# Side-chain changes in an antibody Fv against a Bacillota PRC-barrel domain-containing protein

Target, a PRC-barrel domain-containing protein from Bacillota (possibly a single domain; residues unprefixed): MIKISDLRVREVINIVDGRRLEPVKDIDLDLTKGYLSALVLPGQNHFFRGFFGREDEIIVPWEKIIKIGVDVILVELGNGV

Starting Fv (heavy chain H: and light chain L:, each numbered sequentially): VH: EVQLVESGGGLVQPDGSLRLSCAVSGYSSFGGITWNWIRQAPGKGLEWVASVKTPSTIYYNPSVKGRITISRDDSKNTFYLQMNSLRAEDTAVYYCARNLEDFIGFTFEVWGQGTLVTVSS VL: DIQLTQSPSSLSASVGDRVTITCRASQSVKFDGYTDFNWYQQKPGKAPKLLIYADSILQSGVPSRFSGSGSGTDFTLTISSLQPEDFATYYCQQDGIYSATFGQGTKVEIK

Co-folded model of the target and the binder:
């Protein structure tokens, strides 16, 4: 069973550029199929944009989650994230 | 308790085709899990063959690329290995396996009992 | 292109002995710090059984006499006090980014 609290403590690394991303904020589930459909990562908050912060979130679809390991989550995100 | 049962093995001629099935029972979620095929030639070691994460996210051992196709049918809790252009070196026991629960990766926690494929002339 | 070489290919030992099996990768893999190694036990006529994952984490139900260690290209499975039920072939396996690779296996026989 995957708990969001267990995911939040793991480092998120984009394997395309080797950068460490912000920790997992939330998850999306496909309740019909019973699986994790996406990770939700925080976006860059700006004072002016904090009012609409949810629009800045980064969505990592299931197919772009390359590995969920003990200490790390590897994702494959393209340019523009 | 999760159980995996392979079927579809048997004797096949060189250049023939065979479709293996892995039926999954005992666990409520089939989605969100990566499913795998591993084979073992008689008297030899283990060799990873293929893995299916989603219908469009699939990984193959380069040694089988272009001849072997993995697929899944979530409505039947079953995944498959379609093997074409079979050769003598494809003779092996074929195991299906589920990845470690709560992990994405290539760690094979639950295994079936295997089905034998024999390619002989 | 990664190959895993296990040493020794076979060994004989007495009950109570400390047994060490090594696994060496032929080259480093991309993102070395994120590639894990697993160990499996296989008895004749049976499917493999996961013993250790993520280099050193013991799978549930596996006796504490089994341990794993290592880093980089060199990994070790240790049985601290060999028992009669430990007669088996042991495989290391690399949990890669897009693939899995197994070692050739090590047969452990009890004297």
């Amino acid at each position: 069973m995957i708990k969001i609290s267990d995911l939040r403590v793991r480092e998120v690394i984009n394997i395309v550029d080797g950068r460490r991303l912000e920790p997992v904020k939330d998850i999306d589930l496909d309740l019909t199929k019973g699986y994790l459909s996406a990770l939700v990562l925080p976006g860059q908050n700006h004072f002016f944009r904090g009012f609409f912060g949810r629009e800045d979130e980064i969505i990592v679809p299931w197919e772009k989650i390359i590995k969920i390991g003990v200490d790390v989550i590897l994702v494959e995100l393209g340019n523009g994230v | 308790e999760v159980q995996l049962v392979e079927s579809g093995g048997g004797l096949v001629q060189p250049d023939g085709s065979l479709r293996l099935s892995c039926a999954v029972s005992g666990y409520s979620s089939f989605g969100g899990i990566t499913w795998n095929w591993i084979r073992q030639a008689p008297g030899k070691g283990l060799e990873w063959v293929a893995s299916v994460k989603t219908p469009s996210t699939i990984y193959y051992n380069p040694s089988v690329k272009g001849r072997i196709t993995i697929s899944r049918d979530d409505s039947k809790n079953t995944f498959y290995l379609q093997m074409n252009s079979l050769r003598a070196e494809d003779t092996a026991v074929y195991y299906c396996a589920r990845n470690l629960e709560d992990f994405i990766g290539f760690t094979f926690e639950v295994w079936g009992q295997g089905t034998l494929v024999t390619v002989s002339s | 292109d990664i190959q895993l070489t296990q040493s020794p290919s076979s060994l004989s030992a007495s009950v109570g002995d400390r047994v060490t099996i090594t696994c060496r990768a032929s080259q480093s893999v991309k993102f070395d710090g994120y590639t894990d190694f697993n160990w499996y036990q296989q008895k004749p006529g049976k499917a493999p059984k996961l013993l250790i994952y993520a280099d050193s984490i013991l799978q549930s139900g596996v006796p504490s006499r089994f341990s794993g260690s290592g880093s980089g290209t060199d990994f070790t499975l240790t049985i601290s006090s060999l028992q009669p039920e430990d007669f088996a072939t042991y495989y290391c396996q690399q949990d890669g980014i897009y693939s899995a690779t197994f070692g050739q296996g090590t047969k452990v026989e009890i004297k």

All structures and outcomes were computed predictions, and none was measured in a laboratory.

## H:T54→P

The first mutant carried H:T54→P in CDR-H2, where the threonine had rested against W62 in a target helix. Applied to the starting design, the change was predicted to benefit binding, and the mutant became the incumbent.

The proline kept that contact and added a hydrogen bond from its backbone to W62. Neighbouring H:P55 reached E63, while H:K53 lost its contacts with W62. Proline restricts the backbone, so it may have held the loop in a shape suited to the helix.

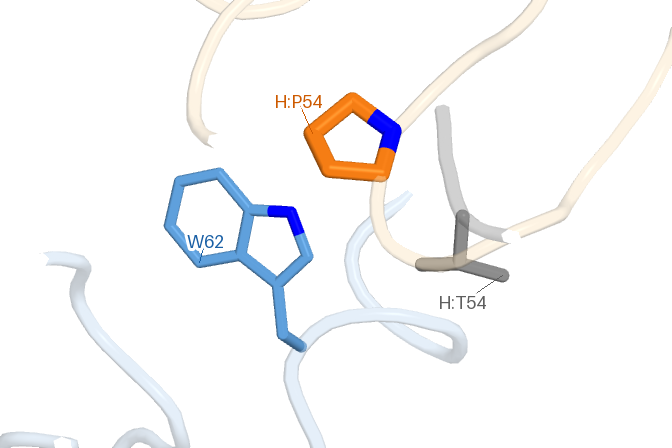
H:T54→P beside W62, with the old side chain in gray, the new one in orange and target residues in blue. Throughout, dashed lines are the polar contacts of just the one model drawn; the text counts only contacts that most of the models share.

## H:K53→E

The next change was H:K53→E, also in CDR-H2, where the lysine had hydrogen-bonded to the backbone of I65. In the prediction, this mutant bound far more loosely than the incumbent, and it was discarded.

It could not be placed reliably on the target, so its contacts were unknown. Lysine can donate hydrogen bonds to backbone carbonyls, whereas charged glutamate cannot. The reversed charge may also have been repelled by nearby E63.

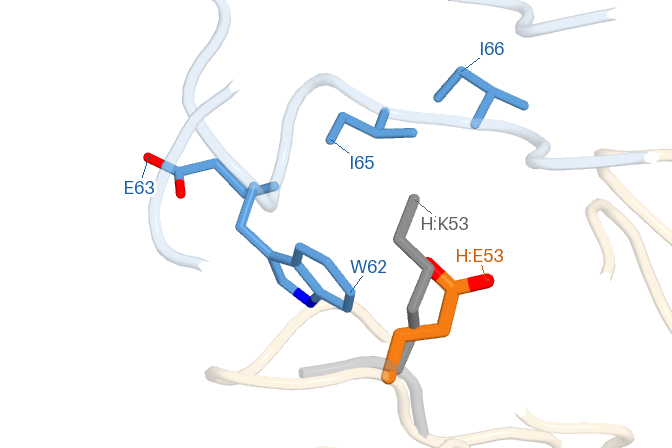
H:K53→E, laid onto the earlier design's pose, with W62, E63, I65 and I66.

## H:F103→L and L:D32→A

This mutant combined H:F103→L in CDR-H3 with L:D32→A in CDR-L1. The phenylalanine had covered I68, G69 and V70, and the aspartate had made no consistent target contact. Judged against the incumbent, the predicted hold on the target was firmer, and both changes were carried forward.

Leucine covered the same residues, and alanine remained uninvolved. H:K53 regained its contacts with W62, and a backbone hydrogen bond to K67 shifted from L:Y34 to L:D95. H:P55 lost E63, and H:I104 lost I65. A smaller hydrophobic side chain may have fitted better, or removing a charge may have helped indirectly, but neither change was tested alone.

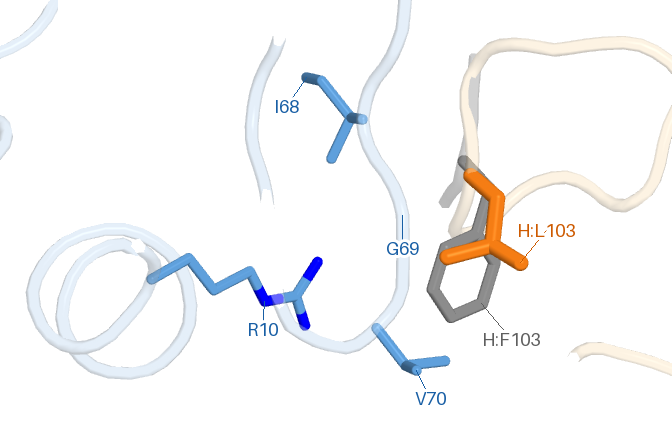
H:F103→L with R10, I68, G69 and V70.

## H:G32→I and H:D102→M

H:G32→I in CDR-H1 was paired with H:D102→M in CDR-H3. The glycine had only grazed W62, while the aspartate had lain against the target's N-terminal M1 and hydrogen-bonded to its backbone. The pair was a probable impairment to predicted binding and was not kept.

The isoleucine found no lasting contact, and the methionine left M1 and merely brushed R10 and I68. H:L103 also lost I68. The longer side chain at H:102 may have been hard to accommodate, although replacing the flexible glycine could also have contributed.

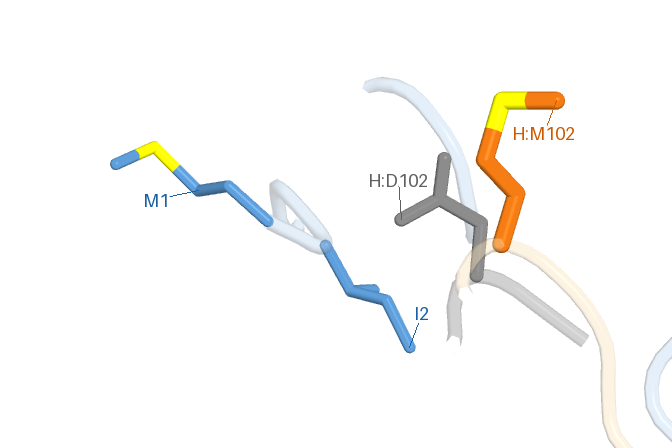
H:D102→M with M1 and I2.

## H:T57→L and H:D102→L

Leucines were introduced together as H:T57→L in CDR-H2 and H:D102→L. The threonine had made marginal contact with E63, and the aspartate had engaged M1 as before. The binder bearing both was predicted to stick to the target less well than the incumbent, which was retained.

H:L57 lay more fully against E63, but H:L102 made no hydrogen bond and only skimmed M1 and I2. Any benefit at H:57 may have been outweighed by a poor fit at H:102; this mutant alone could not separate the effects.

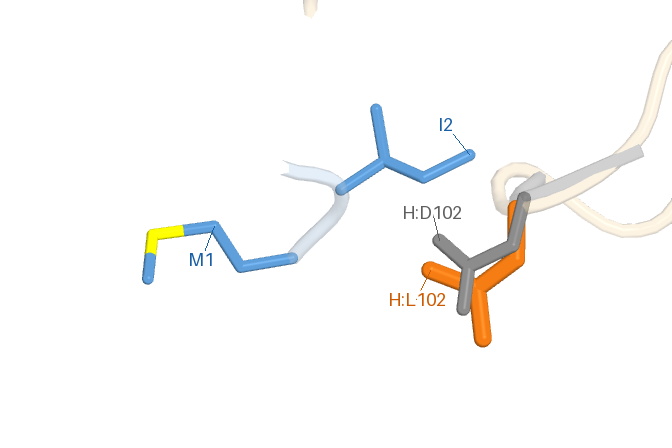
H:D102→L, from the double mutant, with M1 and I2.

## L:A54→N

In CDR-L2, L:A54→N replaced an alanine that had sat against V70. The change was predicted to be neutral for binding and was not adopted.

Asparagine kept the V70 contact, and L:Y34 recovered its backbone hydrogen bond to K67. The position apparently had room for a somewhat larger, polar residue, but the new amide found no hydrogen-bonding partner on the target.

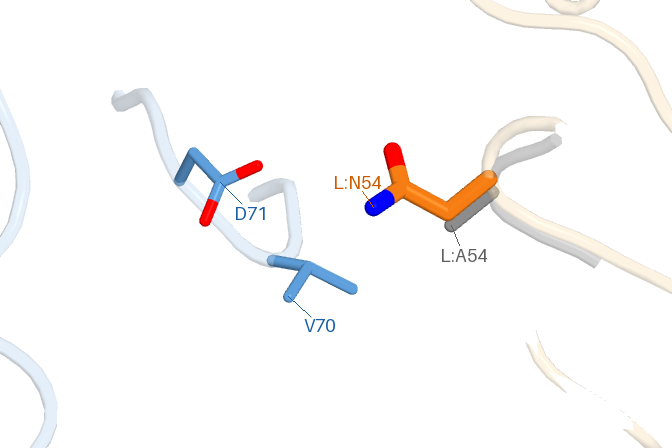
L:A54→N with V70 and D71.

## H:D102→L

H:D102→L was then made alone, replacing the aspartate that had contacted M1 and its backbone. This mutant was modelled as binding more loosely, and the incumbent stayed.

Leucine settled against I2 instead of M1. In CDR-H2, H:P54 gained a nonpolar contact with W62 while H:K53 lost its hydrogen bond to that residue. The change was thus unfavourable by itself and could account for the earlier double-leucine result. A bulky hydrophobic group seemed ill suited to the target's N terminus, though the cost of the missing M1 hydrogen bond was not isolated.

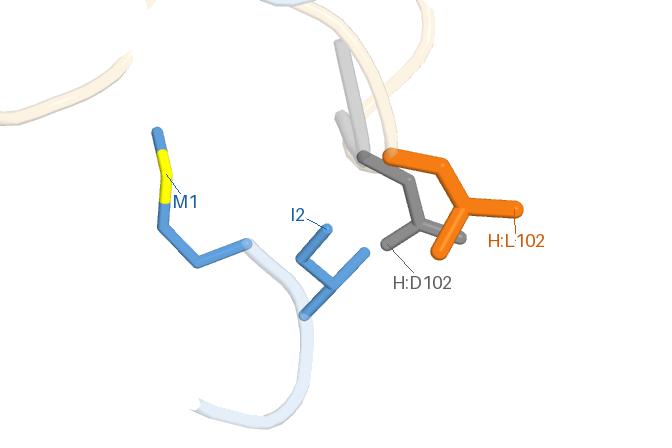
H:D102→L with M1 and I2.

## L:Y53→F and L:I57→V

This mutant joined the framework change L:Y53→F to L:I57→V in CDR-L2. The tyrosine had lightly touched V70, and the isoleucine had pressed against it. Compared with the incumbent, the computed hold was neither firmer nor looser, and neither change was kept.

Phenylalanine made fuller contact with V70, while the shorter valine no longer reached it consistently. One hydrophobic contact seemed to have been traded for another.

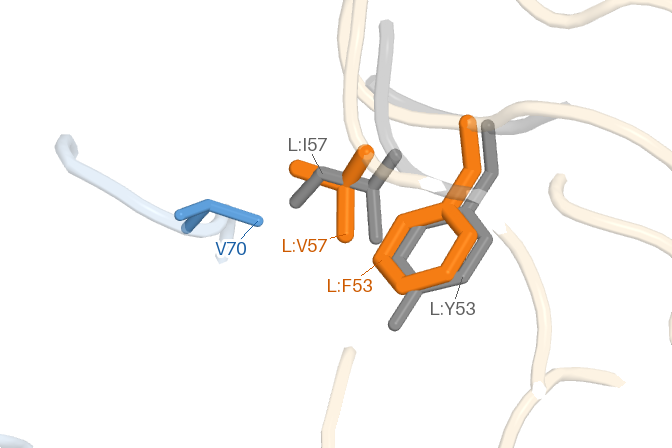
L:Y53→F and L:I57→V with V70.

## H:I104→M

H:I104→M altered a central CDR-H3 residue. The isoleucine had nestled among W62, K67 and I68, with a backbone-to-backbone hydrogen bond to I68. For predicted binding the change was probably a wash, and isoleucine was retained.

Methionine preserved all of these interactions and also reached I65, but H:K53 lost its contacts with W62. The site appeared to accept either hydrophobic side chain, and the backbone bond survived the exchange.

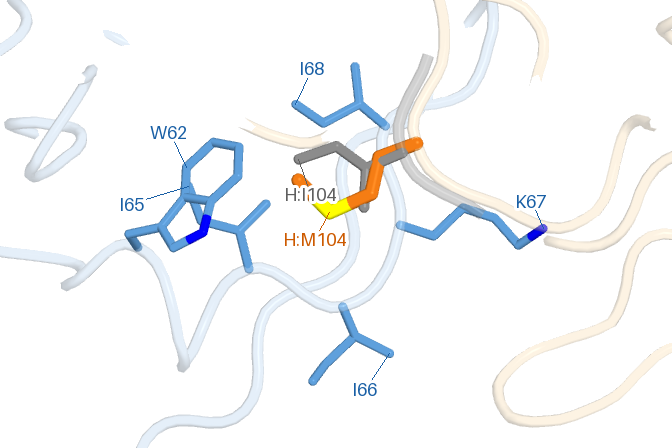
H:I104→M with W62, I65, I66, K67 and I68.

## H:K53→R

H:K53→R replaced a lysine that, in the incumbent, lay along W62 and hydrogen-bonded to the backbones of W62 and I65. The binder bearing arginine was expected to stick to the target better, and it became the new incumbent.

The contacts were unchanged and so did not explain the gain. Arginine's flat guanidinium group may have bridged the backbone carbonyls more effectively or lain better against the tryptophan ring. Together with the glutamate result, this suggested a preference for a positively charged hydrogen-bond donor.

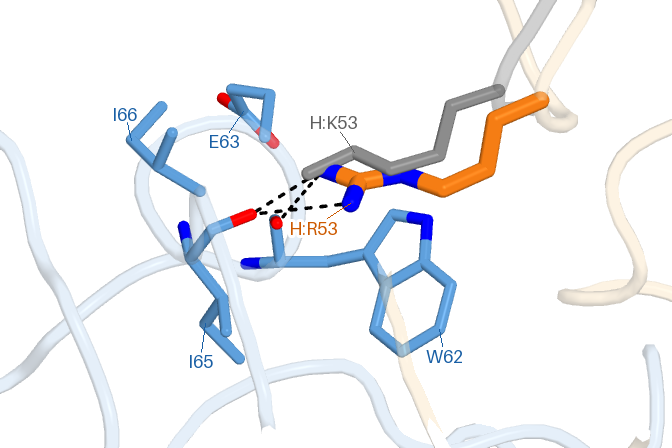
H:K53→R with W62, E63, I65 and I66.

## H:R53→K and H:D102→R

The reversion H:R53→K was combined with H:D102→R. The original arginine had engaged W62 and I65, and the aspartate M1. Applied to the incumbent, the pair was predicted to be detrimental to binding, and it was dropped.

Lysine kept only the bond to the I65 backbone, and H:R102 made glancing contacts with M1, I2, R10 and I68. The reversion undid a favourable change and could have explained the loss alone. A large cation near R10 and the N terminus may have added to it.

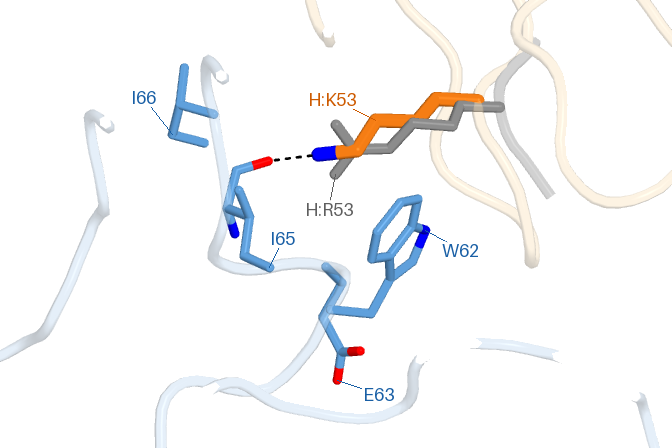
H:R53→K with W62, E63, I65 and I66.

## H:L103→G

H:L103→G removed the CDR-H3 side chain that had covered I68, G69 and V70. The mutant was predicted to bind more loosely, so leucine stayed.

Glycine came only faintly into contact with I2 and I68, and H:D102 no longer rested on M1. New contacts of H:I104 with I65 and of L:Y98 with I15 did not compensate. The patch apparently needed hydrophobic cover, and glycine may also have made the loop too flexible.

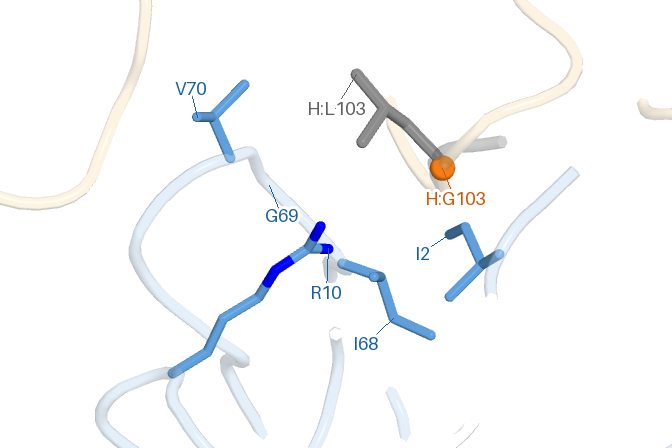
H:L103→G with I2, R10, I68, G69 and V70.

## L:Y34→I

In CDR-L1, L:Y34→I replaced a tyrosine that had spanned the strand residues I13, V72 and L74. Judged against the incumbent, the modelled hold was about the same, and the change was not carried forward.

Isoleucine retained V72 and L74 but lost I13. Hydrophobic contact with the former pair seemed sufficient, without an aromatic ring.

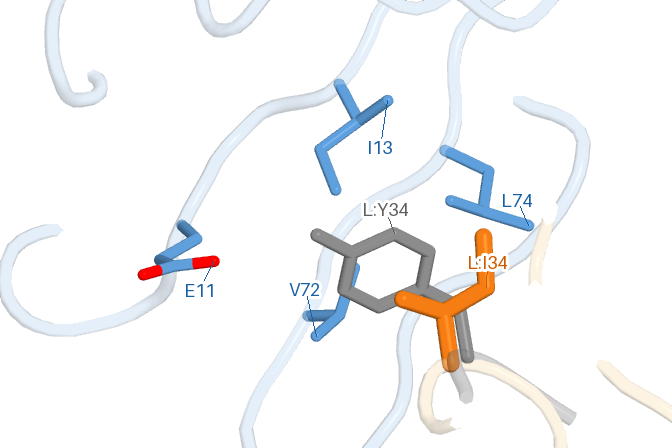
L:Y34→I with E11, I13, V72 and L74.

## H:D102→I

H:D102→I put a β-branched residue in place of the aspartate that had touched and hydrogen-bonded to M1. The prediction indicated a probable impairment, and the incumbent was unchanged.

Isoleucine stayed against M1 without the hydrogen bond. H:L103 lost I68, while L:Y98 gained I15. As in the mutant containing H:M102, a bulky substitute may have disturbed the seating of the adjacent leucine.

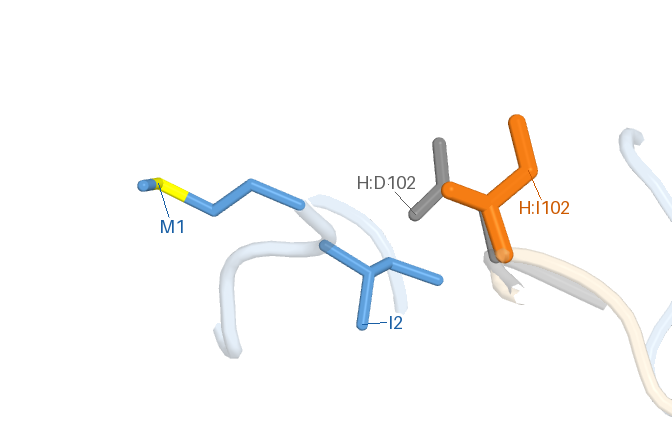
H:D102→I with M1 and I2.

## H:T57→V

H:T57→V exchanged a hydroxyl for a methyl group on the CDR-H2 residue that had grazed E63. The binder bearing valine was predicted to stick better than the incumbent and replaced it.

Valine made fuller contact with E63, plausibly along the nonpolar part of that side chain. L:Y34 gained a hydrogen bond to E11 and L:Y98 reached I15, while L:D95 lost its backbone bond to K67. Leucine at H:57 had also contacted E63, but any benefit could have been masked by the accompanying H:D102→L.

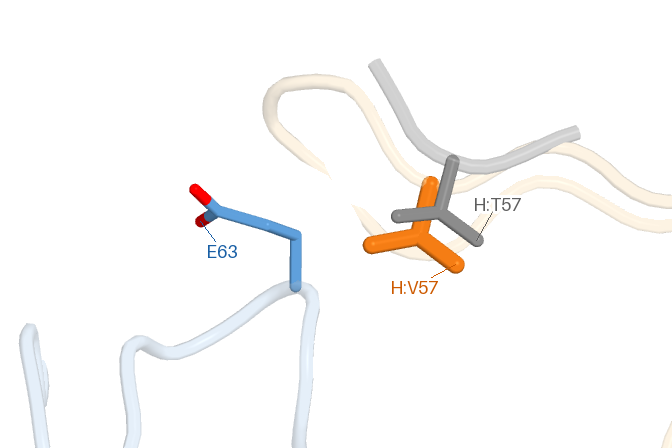
H:T57→V with E63.

## H:D102→G

H:D102→G removed an aspartate side chain that now lay against M1 and I2 and hydrogen-bonded to the M1 backbone. Applied to this binder, the change was predicted to be neutral for binding, and aspartate was kept.

Glycine only brushed I2 and I68, so the M1 hydrogen bond appeared dispensable. The earlier losses at H:102 therefore more likely reflected poorly accommodated bulk than the missing bond, although glycine was tested on a later incumbent.

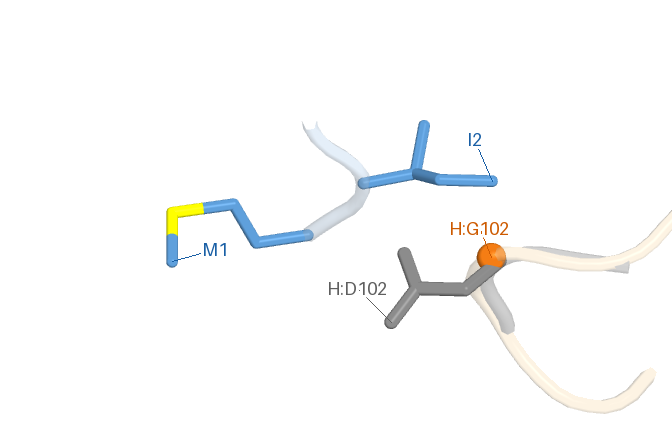
H:D102→G with M1 and I2.

## The final design and the target's preferences

The best design overall carried H:K53→R, H:T54→P, H:T57→V, H:F103→L and L:D32→A. It was predicted to bind far better than the starting Fv, with a confidently modelled interface.

Final sequence: VH: EVQLVESGGGLVQPDGSLRLSCAVSGYSSFGGITWNWIRQAPGKGLEWVASVRPPSVIYYNPSVKGRITISRDDSKNTFYLQMNSLRAEDTAVYYCARNLEDLIGFTFEVWGQGTLVTVSS VL: DIQLTQSPSSLSASVGDRVTITCRASQSVKFAGYTDFNWYQQKPGKAPKLLIYADSILQSGVPSRFSGSGSGTDFTLTISSLQPEDFATYYCQQDGIYSATFGQGTKVEIK

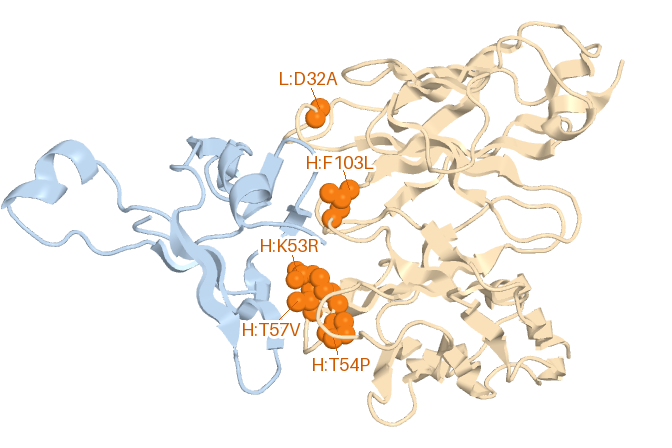
The final complex, with the target in pale blue, the binder in pale orange and side chains that differ from the start as orange spheres.

At the W62–E63 helix, the predictions favoured arginine at H:53 to bond with the W62 and I65 backbones, proline at H:54, and a small nonpolar residue such as valine at H:57. In CDR-H3, they favoured hydrophobic cover of I68–V70 from H:103, and isoleucine or methionine at H:104 among W62, K67 and I68. Aspartate and glycine served about equally at H:102.

On the light chain, tyrosine or isoleucine at L:34 suited V72 and L74, and the changes tried around V70 made little predicted difference. The salt bridges from L:D36 and L:D95 to K67, the contacts of L:F31 with I15 and G18, and the L:Y98 hydrogen bond to E76 were present in both the starting and final designs, but their importance was not tested.

The predictions argued most strongly against a negative charge at H:53. They also disfavoured removing the side chain at H:103 and placing a bulky residue at H:102, beside the target's N terminus.